# Nanobody designs against an archaeal dehydrogenase

The target was a Thermoprotei protein annotated as "dehydrogenases with different specificities (related to short-chain alcohol dehydrogenases)".

Target sequence: MVNNAGIIDYSTAEELTPERWDEVIKVDLSGQFYVIKHLLPLLKKAPWAAIVNVTSISGETGNVVAGVAYAAAKAGLIGLTKKLAIELAKYGIRVNAVAPSFVETDMTASLLSDQARRAQILSLHPLNRIARPEDVAEAIYFLANPLTAGNITGHVLNVNGGRYT

Starting nanobody, numbered sequentially along the chain: QVQLQESGGGLVQAGGSLRLSCAASGSGFIPLNMGWYRQAPGKEREFVATIRRNGSTKYADSVKGRFTISRDNAKNTVYLQMNSLKPEDTAVYYCAVMTVFPLGPFLFLSYWGQGTQVTVSS

Predicted starting complex, target first:
């Protein structure tokens, strides 16, 4: 199983080098489009196809810890989602996105083992829980399925426990 | 590319049984939902049964209690055990697979098999 190949960056505008900005944009935005472009002929030939991009709360609000390049890349994915939804509708291809906040994964386990940090993260989420990978996966599946989301395209579905609305 | 190979169709007497199978092959894909649809002459293709990767199943009302769907995730193969067959079950049965390519964006595609004929004589 192939995981998301994105990178997260926490650099402030003052800290960030142009080289690091370019790297984050290339991986988290440009590379996402390159994959879609490369596979578009296959998607068009399929009896049915759909695209679900993974953006982030960082693309929706500045009140996050992620840095300026990551935020820009994730906001760019929102624009890409909306534009592709319109362009690809003639092929019956729906294009949507999920926007998670913090997700409990193996990568975040060490951060969450700190009780003060865990409490701080929880306090940001009105539902008072940290999303699991399964929460995000079910949202992606919902958007992909024509039987549940057949009239949904160009949408960004927040999976963030109410942290941003 | 994903290729689907169906087998197990044929002619059977009413009340009899058949087992259909469909193997999905290819690289870089993850089969999520696998299932069966059917199309009788002059009718639209209709849902028969589906099974998710986690084993969850759904059936059309017309086949509940008579048909059982199953899958072997290691072989990417879905099966349809059809018991107590009726003439109304006569149709071409199509394997259907929903796949995902998780390549940053999640790219979902469906594939259909070529179909296998099931004929139930009275």
């Amino acid at each position: 199983m192939v995981n998301n190949a994105g990178i997260i960056d926490y650099s402030t505008a003052e800290e960030l080098t142009p080289e690091r900005w370019d790297e984050v944009i290339k991986v988290d935005l440009s590379g996402q489009f390159y994959v879609i472009k490369h596979l578009l002929p296959l998607l068009k030939k399929a009896p049915w196809a759909a695209i679900v991009n993974v953006t982030s709360i960082s693309g929706e609000t500045g009140n996050v810890v992620a840095g300026v390049a990551y935020a820009a890349a994730k906001a760019g994915l929102i624009g890409l989602t909306k534009k592709l939804a319109i362009e690809l509708a003639k092929y019956g291809i729906r294009v949507n996105a999920v926007a998670p906040s913090f997700v409990e994964t193996d990568m975040t386990a060490s951060l969450l083992s700190d009780q003060a940090r865990r409490a701080q993260i929880l306090s940001l989420h009105p539902l008072n829980r940290i999303a699991r990978p399964e929460d995000v996966a079910e949202a992606i599946y919902f958007l992909a399925n024509p039987l549940t989301a057949g009239n949904i395209t160009g949408h960004v579905l927040n999976v963030n426990g109410g942290r941003y609305t | 590319q994903v290729q689907l190979q169906e087998s197990g169709g044929g002619l059977v007497q009413a009340g009899g049984s058949l087992r259909l199978s469909c193997a999905a092959s290819g690289s870089g894909f993850i089969p999520l939902n696998m299932g069966w649809y059917r199309q009788a002459p002059g009718k639209e293709r209709e849902f028969v049964a589906t099974i998710r990767r986690n084993g969850s199943t759904k059936y059309a009302d017309s086949v509940k209690g008579r048909f059982t769907i199953s899958r072997d995730n290691a072989k990417n193969t879905v099966y349809l055990q059809m018991n107590s067959l009726k003439p109304e079950d006569t149709a071409v049965y199509y394997c259907a697979v929903m796949t995902v390519f998780p390549l940053g964006p999640f790219l979902f595609l469906s594939y259909w098999g070529q179909g296998t004929q099931v004929t139930v004589s009275s």

All structures and outcomes described here were computed, and none was measured in an experiment.

## The end of CDR3 and the target's L42–W48 region

The first design made the swaps L109Q and S110G in the nanobody's CDR3. L109 had rested on the target's L42, L43 and A46, while S110 had lain against target W48 and hydrogen-bonded to its backbone. Predicted binding was improved, and this design became the template, the best so far on which further swaps were made. Q109 kept L43 and A46, G110 kept the backbone-to-backbone bond, and binder F108 lost touch with W48. Fewer contacts did not explain a gain, though glycine may have let the backbone settle more comfortably.

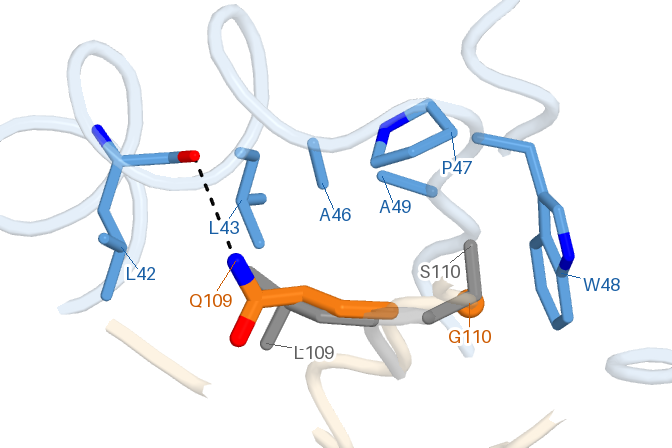
L109Q and S110G near target L42, L43, A46 and W48, with old side chains gray, new ones orange and target residues blue. Throughout, dashed lines are the polar contacts of just the one model drawn; the text counts only contacts that most of the models share.

Next came N33D in CDR1 with F101I and Q109L in CDR3. In the template, N33 only grazed target N145, F101 lay on L42, and Q109 met L43 and A46. The result was expected to be a stronger binder and became the template. D33 still only grazed N145 and I101 brushed L39 and L42, while the restored L109 regained L42. Leucine plausibly suited this hydrophobic patch better than glutamine, but no swap could be credited alone.

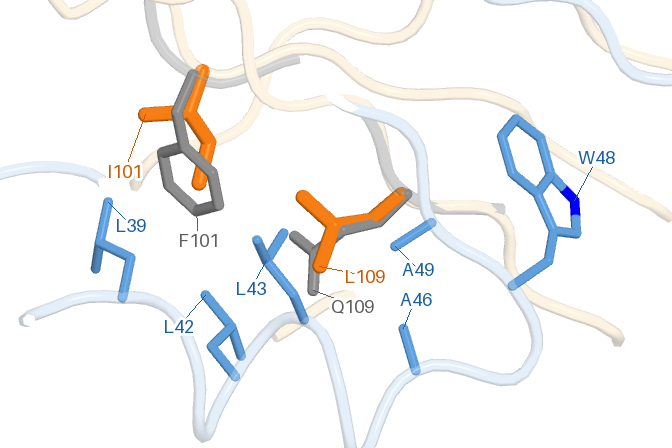
Q109L and F101I beside target L39, L42, L43 and A46.

## CDR3 between the target's helix and strand

P102S and L107G were tried together. P102 had touched the target's M1 and N3, with a backbone hydrogen bond to N3, and L107 had sat among helix residues L39 and L43 and strand residue I51. Predicted binding was reduced. S102 and G107 made only marginal contacts, and binder L103 left target V35, although binder Y37 and I101 gained contacts. Emptying the hydrophobic space around position 107 was the likely cost.

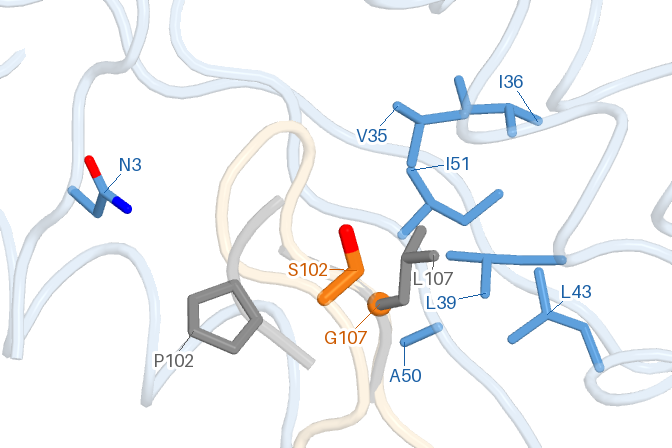
L107G and P102S with target N3, L39, L43 and I51.

Another design combined L103V, F106L and G110R. L103 had touched target V35, F106 had covered V2, V54 and I140 while pairing its backbone with V52, and G110 had bonded to the backbone of W48. The combination was predicted to be deleterious. V103 kept V35, L106 exchanged V2 for side-chain contact with V52, and R110 lay against W48. Elsewhere, binder L32 left target Y141 and P102 lost its bond to N3. Giving up the glycine may have mattered, but the contacts singled out no cause.

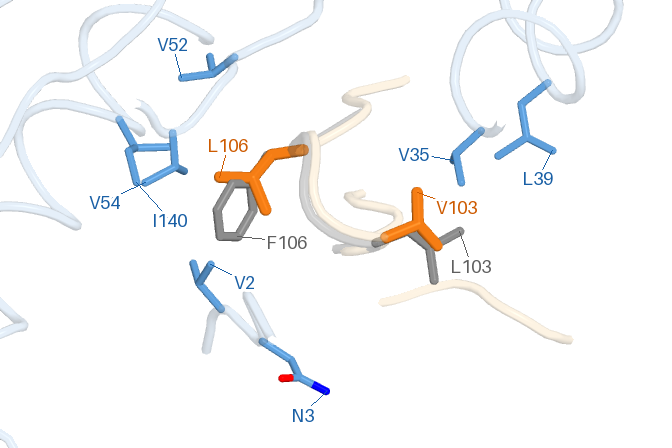
F106L and L103V near target V2, V35, V52, V54 and I140.

P102D, made alone, replaced the proline that met target M1 and N3. Predicted binding was unchanged, and the template stayed. Aspartate touched only N3, which suggested that the M1 contact and the backbone bond contributed little.

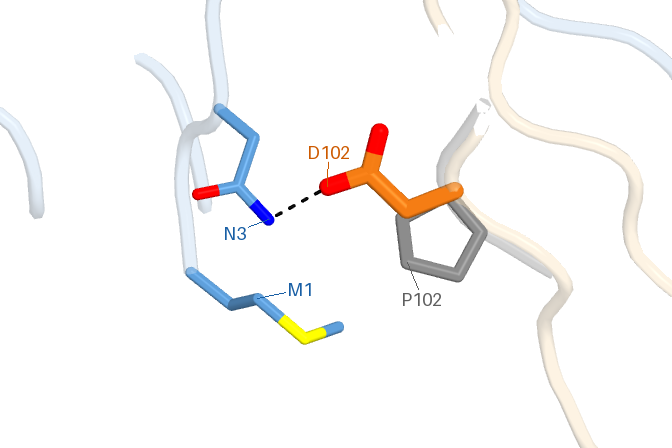
P102D beside target M1 and N3.

L109V shortened the side chain resting on target L42, L43 and A46. The swap was predicted to be neutral and was not carried forward. Valine only skimmed L43, A46, W48 and A49, and P102 lost its bond to N3. Close packing at position 109 therefore seemed dispensable.

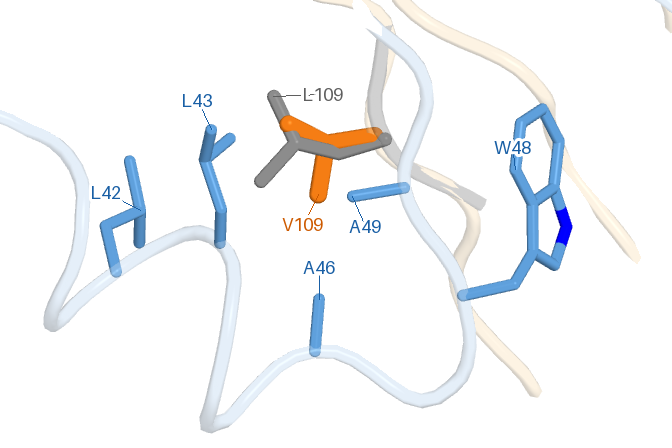
L109V near target L42, L43, A46, W48 and A49.

L107P changed the leucine lodged among target L39, L43 and I51. This design was expected to be a much weaker binder. Proline reached only L43, and new contacts from binder F29 to target L42 and from I101 to L39 did not compensate. The short ring probably underfilled the site, and it may also have distorted the backbone between F106 and F108, both of which paired with the target's strand.

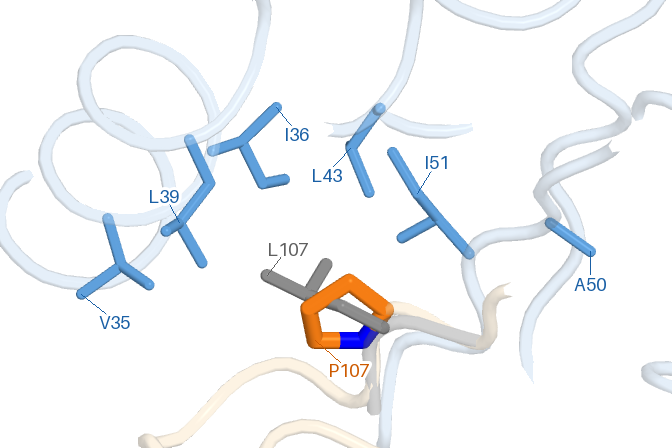
L107P among target L39, L43, A50 and I51.

## The target's E138–Y141 helix and the neighbouring strand

L32F, R52N and F106V altered all three CDRs. Binder L32 had touched target Y141, binder R52 had lain on Y141 and formed a salt bridge with E138, and F106 had covered V2, V54 and I140. Predicted binding was much weaker. F32 still met Y141, but N52 made no lasting contact, and V106 retained only I140 and the backbone bond to target V52. Losing the charge pair and shrinking a hydrophobic side chain could both have contributed.

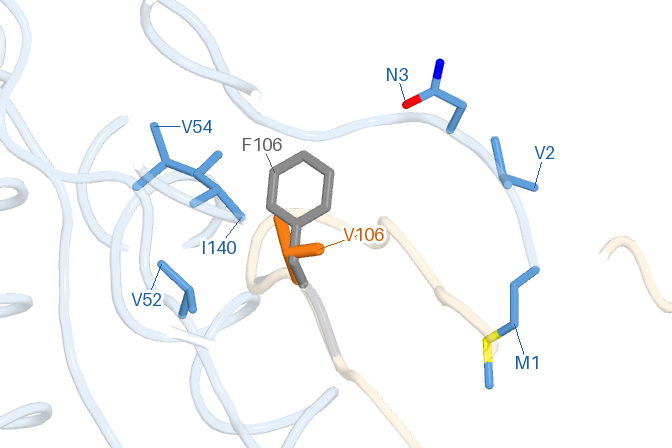
F106V with target V2, V52, V54 and I140.

The next design paired F106L with L107F, replacing the ring over target V2, V54 and I140 and the leucine against L39, L43 and I51. The pair was predicted to be tolerated, without displacing the template. L106 kept I140 and its backbone bond. F107 kept the old partners and added V35 and I36, while binder P105 lost V35 and F108 stopped packing on A50. Position 107 apparently had room for a larger hydrophobic group, although its gains may have been offset nearby.

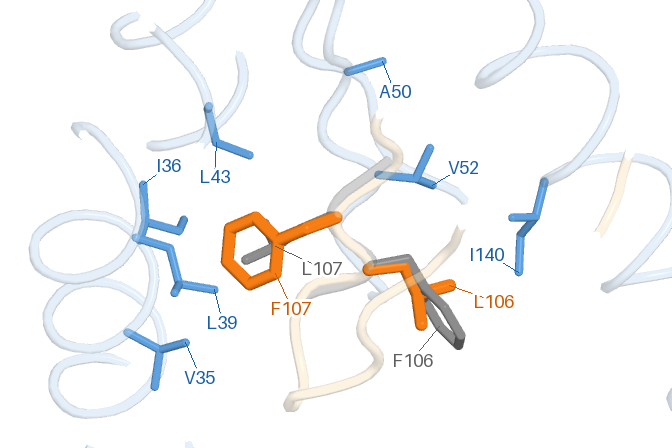
L107F and F106L near target V35, I36, L39, L43 and I140.

P102A, P105V and F106P rearranged the prolines of CDR3. P102 had met target M1 and N3, P105 had sat on helix residues Q32, V35 and I36, and F106 had reached V2, V54 and I140. The set was predicted to be severely damaging. A102 lost contact, V105 kept the same helix partners, and binder L103 left V35. P106 touched V52 and V54 and retained a backbone bond to V52, but no longer reached I140. Proline at 106 was the main suspect, since it lacks an amide hydrogen and fits poorly into a paired strand.

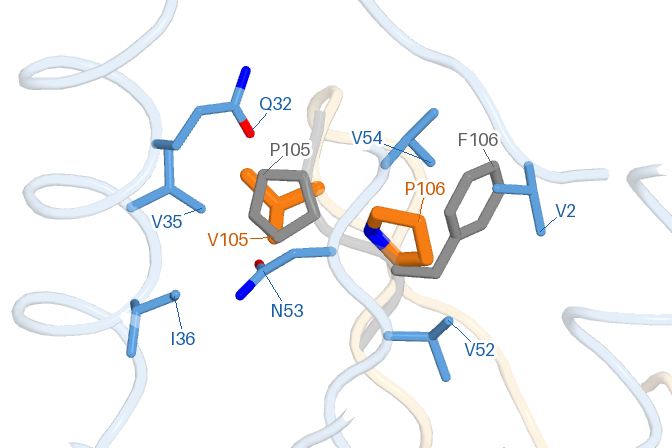
F106P and P105V with target Q32, V35, I36, V52 and V54.

R52N and F106L were then combined, changing the arginine that engaged target E138 and Y141 and the phenylalanine over V2, V54 and I140. Predicted binding was weaker. N52 again had no stable partner, whereas L106 packed on target V52, V54 and I140. Because F106L had already appeared in a neutral design, the missing arginine was the likelier cause, asparagine being both shorter and uncharged.

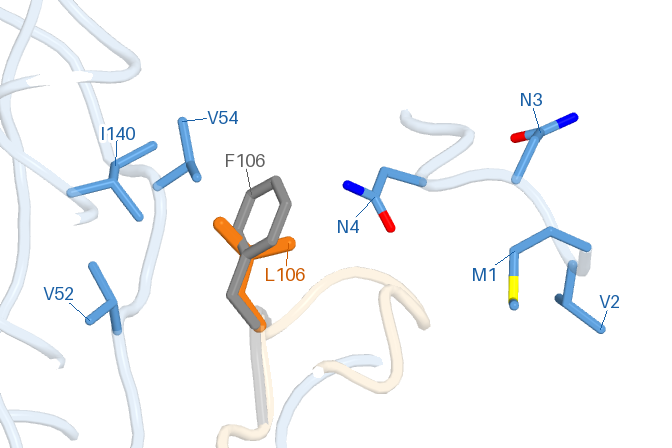
F106L near target V2, V52, V54 and I140.

## The target's N-terminus

P102K put a positive charge in place of the proline touching target M1 and N3. The swap was predicted to be neutral and was left behind. Lysine found no consistent partner. With either charge accepted, position 102 appeared to contribute little to the interface.

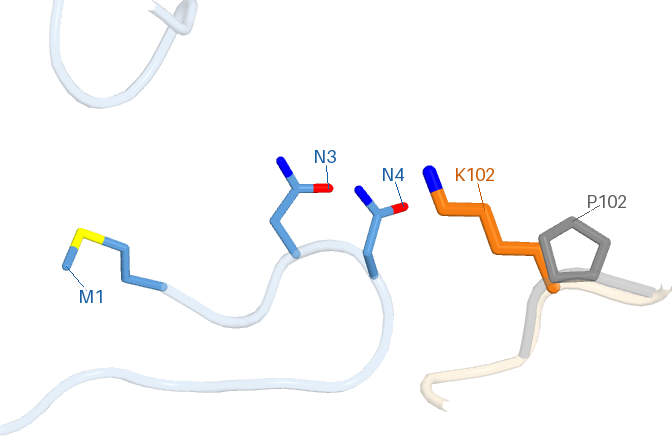
P102K beside target M1, N3 and N4.

F106Y added a hydroxyl to the ring lying on target V2, V54 and I140. Predicted binding stayed about the same, so the template kept phenylalanine. Tyrosine preserved those contacts, packed on N3 and hydrogen-bonded to the backbone of M1 and N3. Bonds to a probably mobile chain end may have done little more than replace bonds to water.

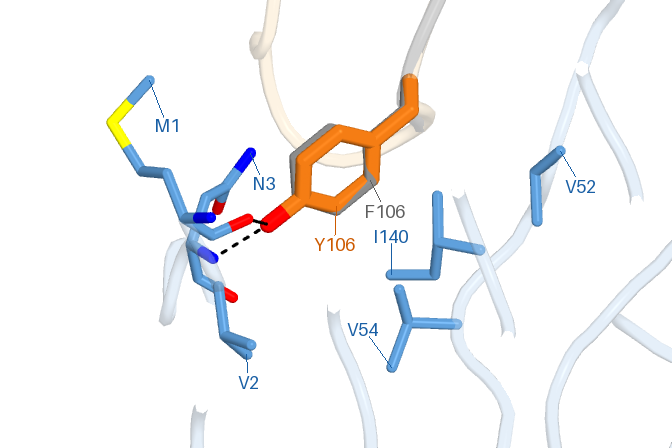
F106Y with target M1, V2, N3, V54 and I140.

## CDR1 and the middle of CDR3

D33N, I101L and P105V came together. D33 had only brushed target N145, I101 had brushed L39 and L42, and P105 had sat on Q32, V35 and I36. The design was expected to be a weaker binder. N33 packed on and hydrogen-bonded to Y141, and L101 remained marginal. V105 met V35, I36 and N53 and made a backbone bond to Q32. These added contacts did not account for the decline, which might have reflected a lost charge or a less rigid loop.

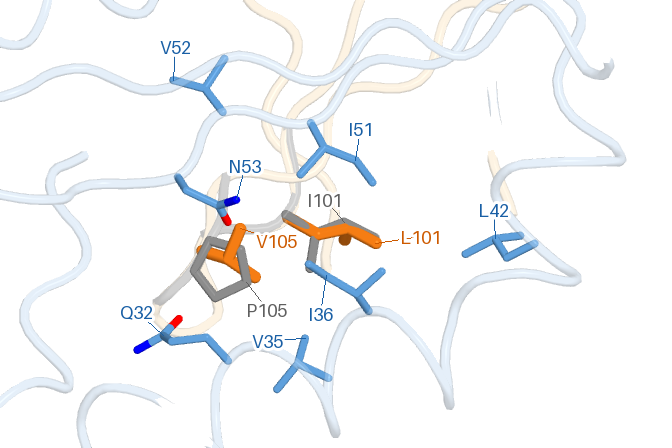
P105V and I101L near target Q32, V35, I36, L42 and N53.

P31V changed a CDR1 residue that had no regular contact with the target. The swap was predicted to be beneficial, and this design became the template. Valine made no lasting contact either. Binder L32 left target Y141, and in the new template D33 packed on and hydrogen-bonded to that tyrosine. The effect was presumably indirect, with CDR1 settling differently once the proline was gone.

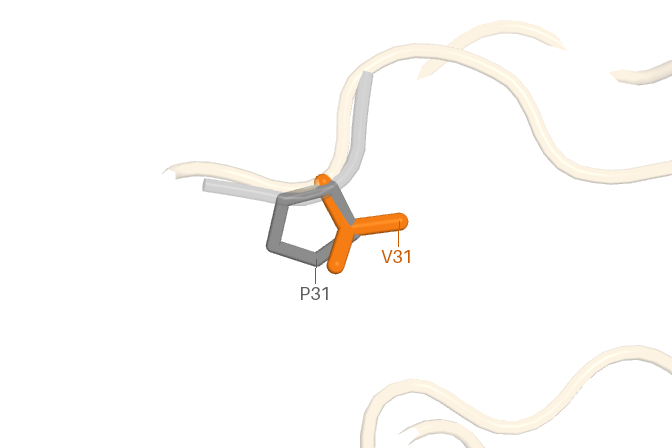
P31V, with no target residue close enough to be drawn.

D33I and G104K followed. D33 had held that bond to target Y141, while G104 had lain loosely by N3, Q32 and V54. Predicted binding was sharply reduced. I33 lost Y141 and only grazed N145. K104 touched A5 and Q32 and bonded to the A5 backbone, but it brought its positive charge close to target K74. Framework F47 also lost target L147, which Y37 picked up. Charge repulsion, crowding at the former glycine and the lost Y141 bond were all plausible causes.

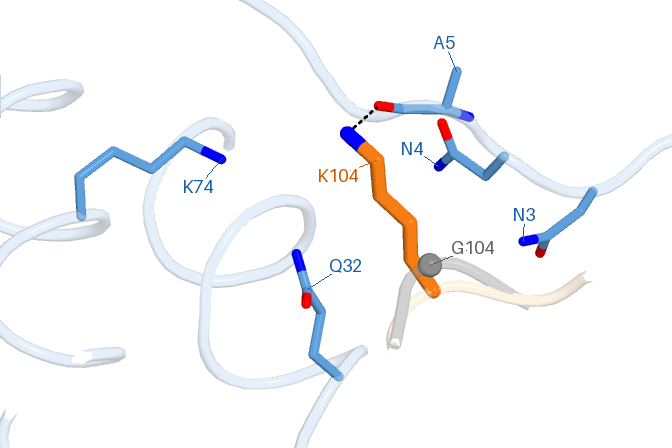
G104K near target N3, A5, Q32 and K74.

## The hydrophobic face around target I140

F106W and F108L changed both phenylalanines that paired with the target's strand. F106 had covered target V54 and I140, and F108 had covered A50, V52, I140 and A144. The pair was predicted to be damaging. Both backbone bonds survived, and W106 spread over M1, V2, N3, V52 and I140, but L108 kept only A50 and A144. Binder Y37 again replaced F47 on target L147. Leucine probably underfilled the site at 108, although the bulk of tryptophan could not be ruled out.

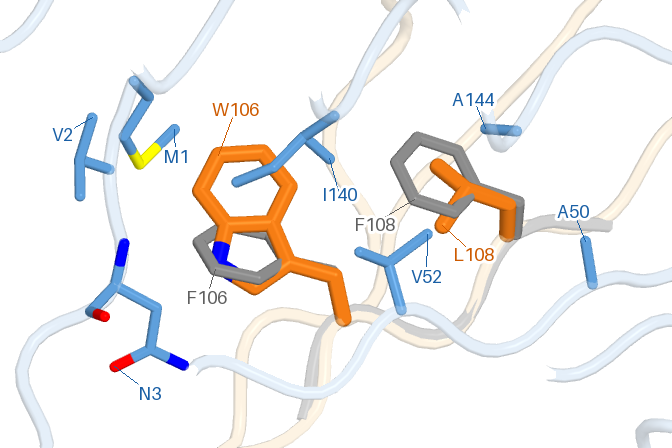
F106W and F108L with target A50, V52, I140 and A144.

P102R, P105V and F106L were made together. In this template P102 only skimmed target N3, P105 sat on Q32, V35 and I36, and F106 covered V54 and I140. Predicted binding was unchanged, and the template was kept. R102 had no settled contact, V105 held Q32 and V35, and L106 held I140 and the backbone bond to V52. This suggested that P105V and F106L were not sufficient to explain the earlier losses in which they had appeared.

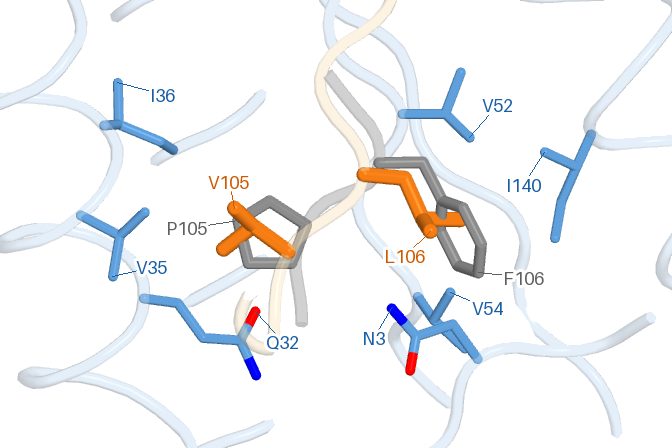
F106L and P105V near target Q32, V35, V52, V54 and I140.

## What the target wants from a binder

The best design overall was the template produced by P31V. It differed from the start by P31V, N33D, F101I and S110G, and it was expected to be a much stronger binder, with a confidently predicted interface.

Final sequence: QVQLQESGGGLVQAGGSLRLSCAASGSGFIVLDMGWYRQAPGKEREFVATIRRNGSTKYADSVKGRFTISRDNAKNTVYLQMNSLKPEDTAVYYCAVMTVIPLGPFLFLGYWGQGTQVTVSS

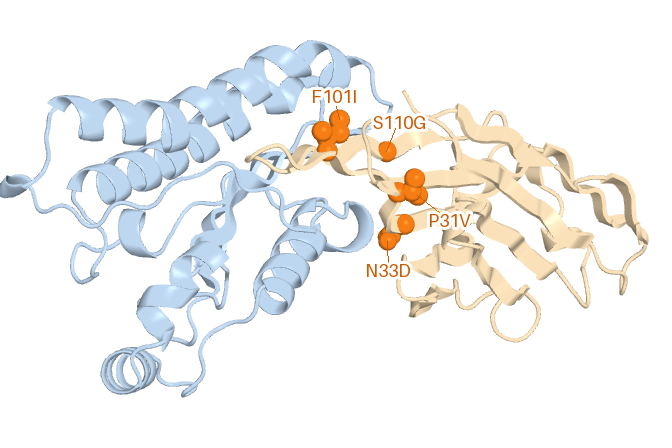
The final complex, with the target pale blue, the binder pale orange and the side chains that differ from the start as orange spheres.

The predictions favored a CDR3 that paired with the target's strand, through backbone bonds from binder positions 106, 108 and 110 to target V52, A50 and W48. They favored a large hydrophobic side chain at 107, leucine or phenylalanine, against target L39, L43 and I51. Phenylalanine at 108 appeared to suit the face formed by A50, V52, I140 and A144. Position 106 accepted phenylalanine, tyrosine or, in some combinations, leucine against I140.

Outside CDR3, the predictions favored binder R52 opposite target E138, D33 beside Y141, and valine over proline at 31. Glycine at 110 was also worth keeping, though it, R52, D33 and F108 were never changed in isolation. Position 102 accepted either charge, and 109 accepted a smaller hydrophobic residue.

The clearest thing to avoid was proline at 107. Glycine at 107, proline or valine at 106, leucine at 108, asparagine at 52 and lysine at 104 near target K74 appeared only in combinations with weaker predicted binding. Extra hydrogen bonds to the target's N-terminus brought no predicted gain.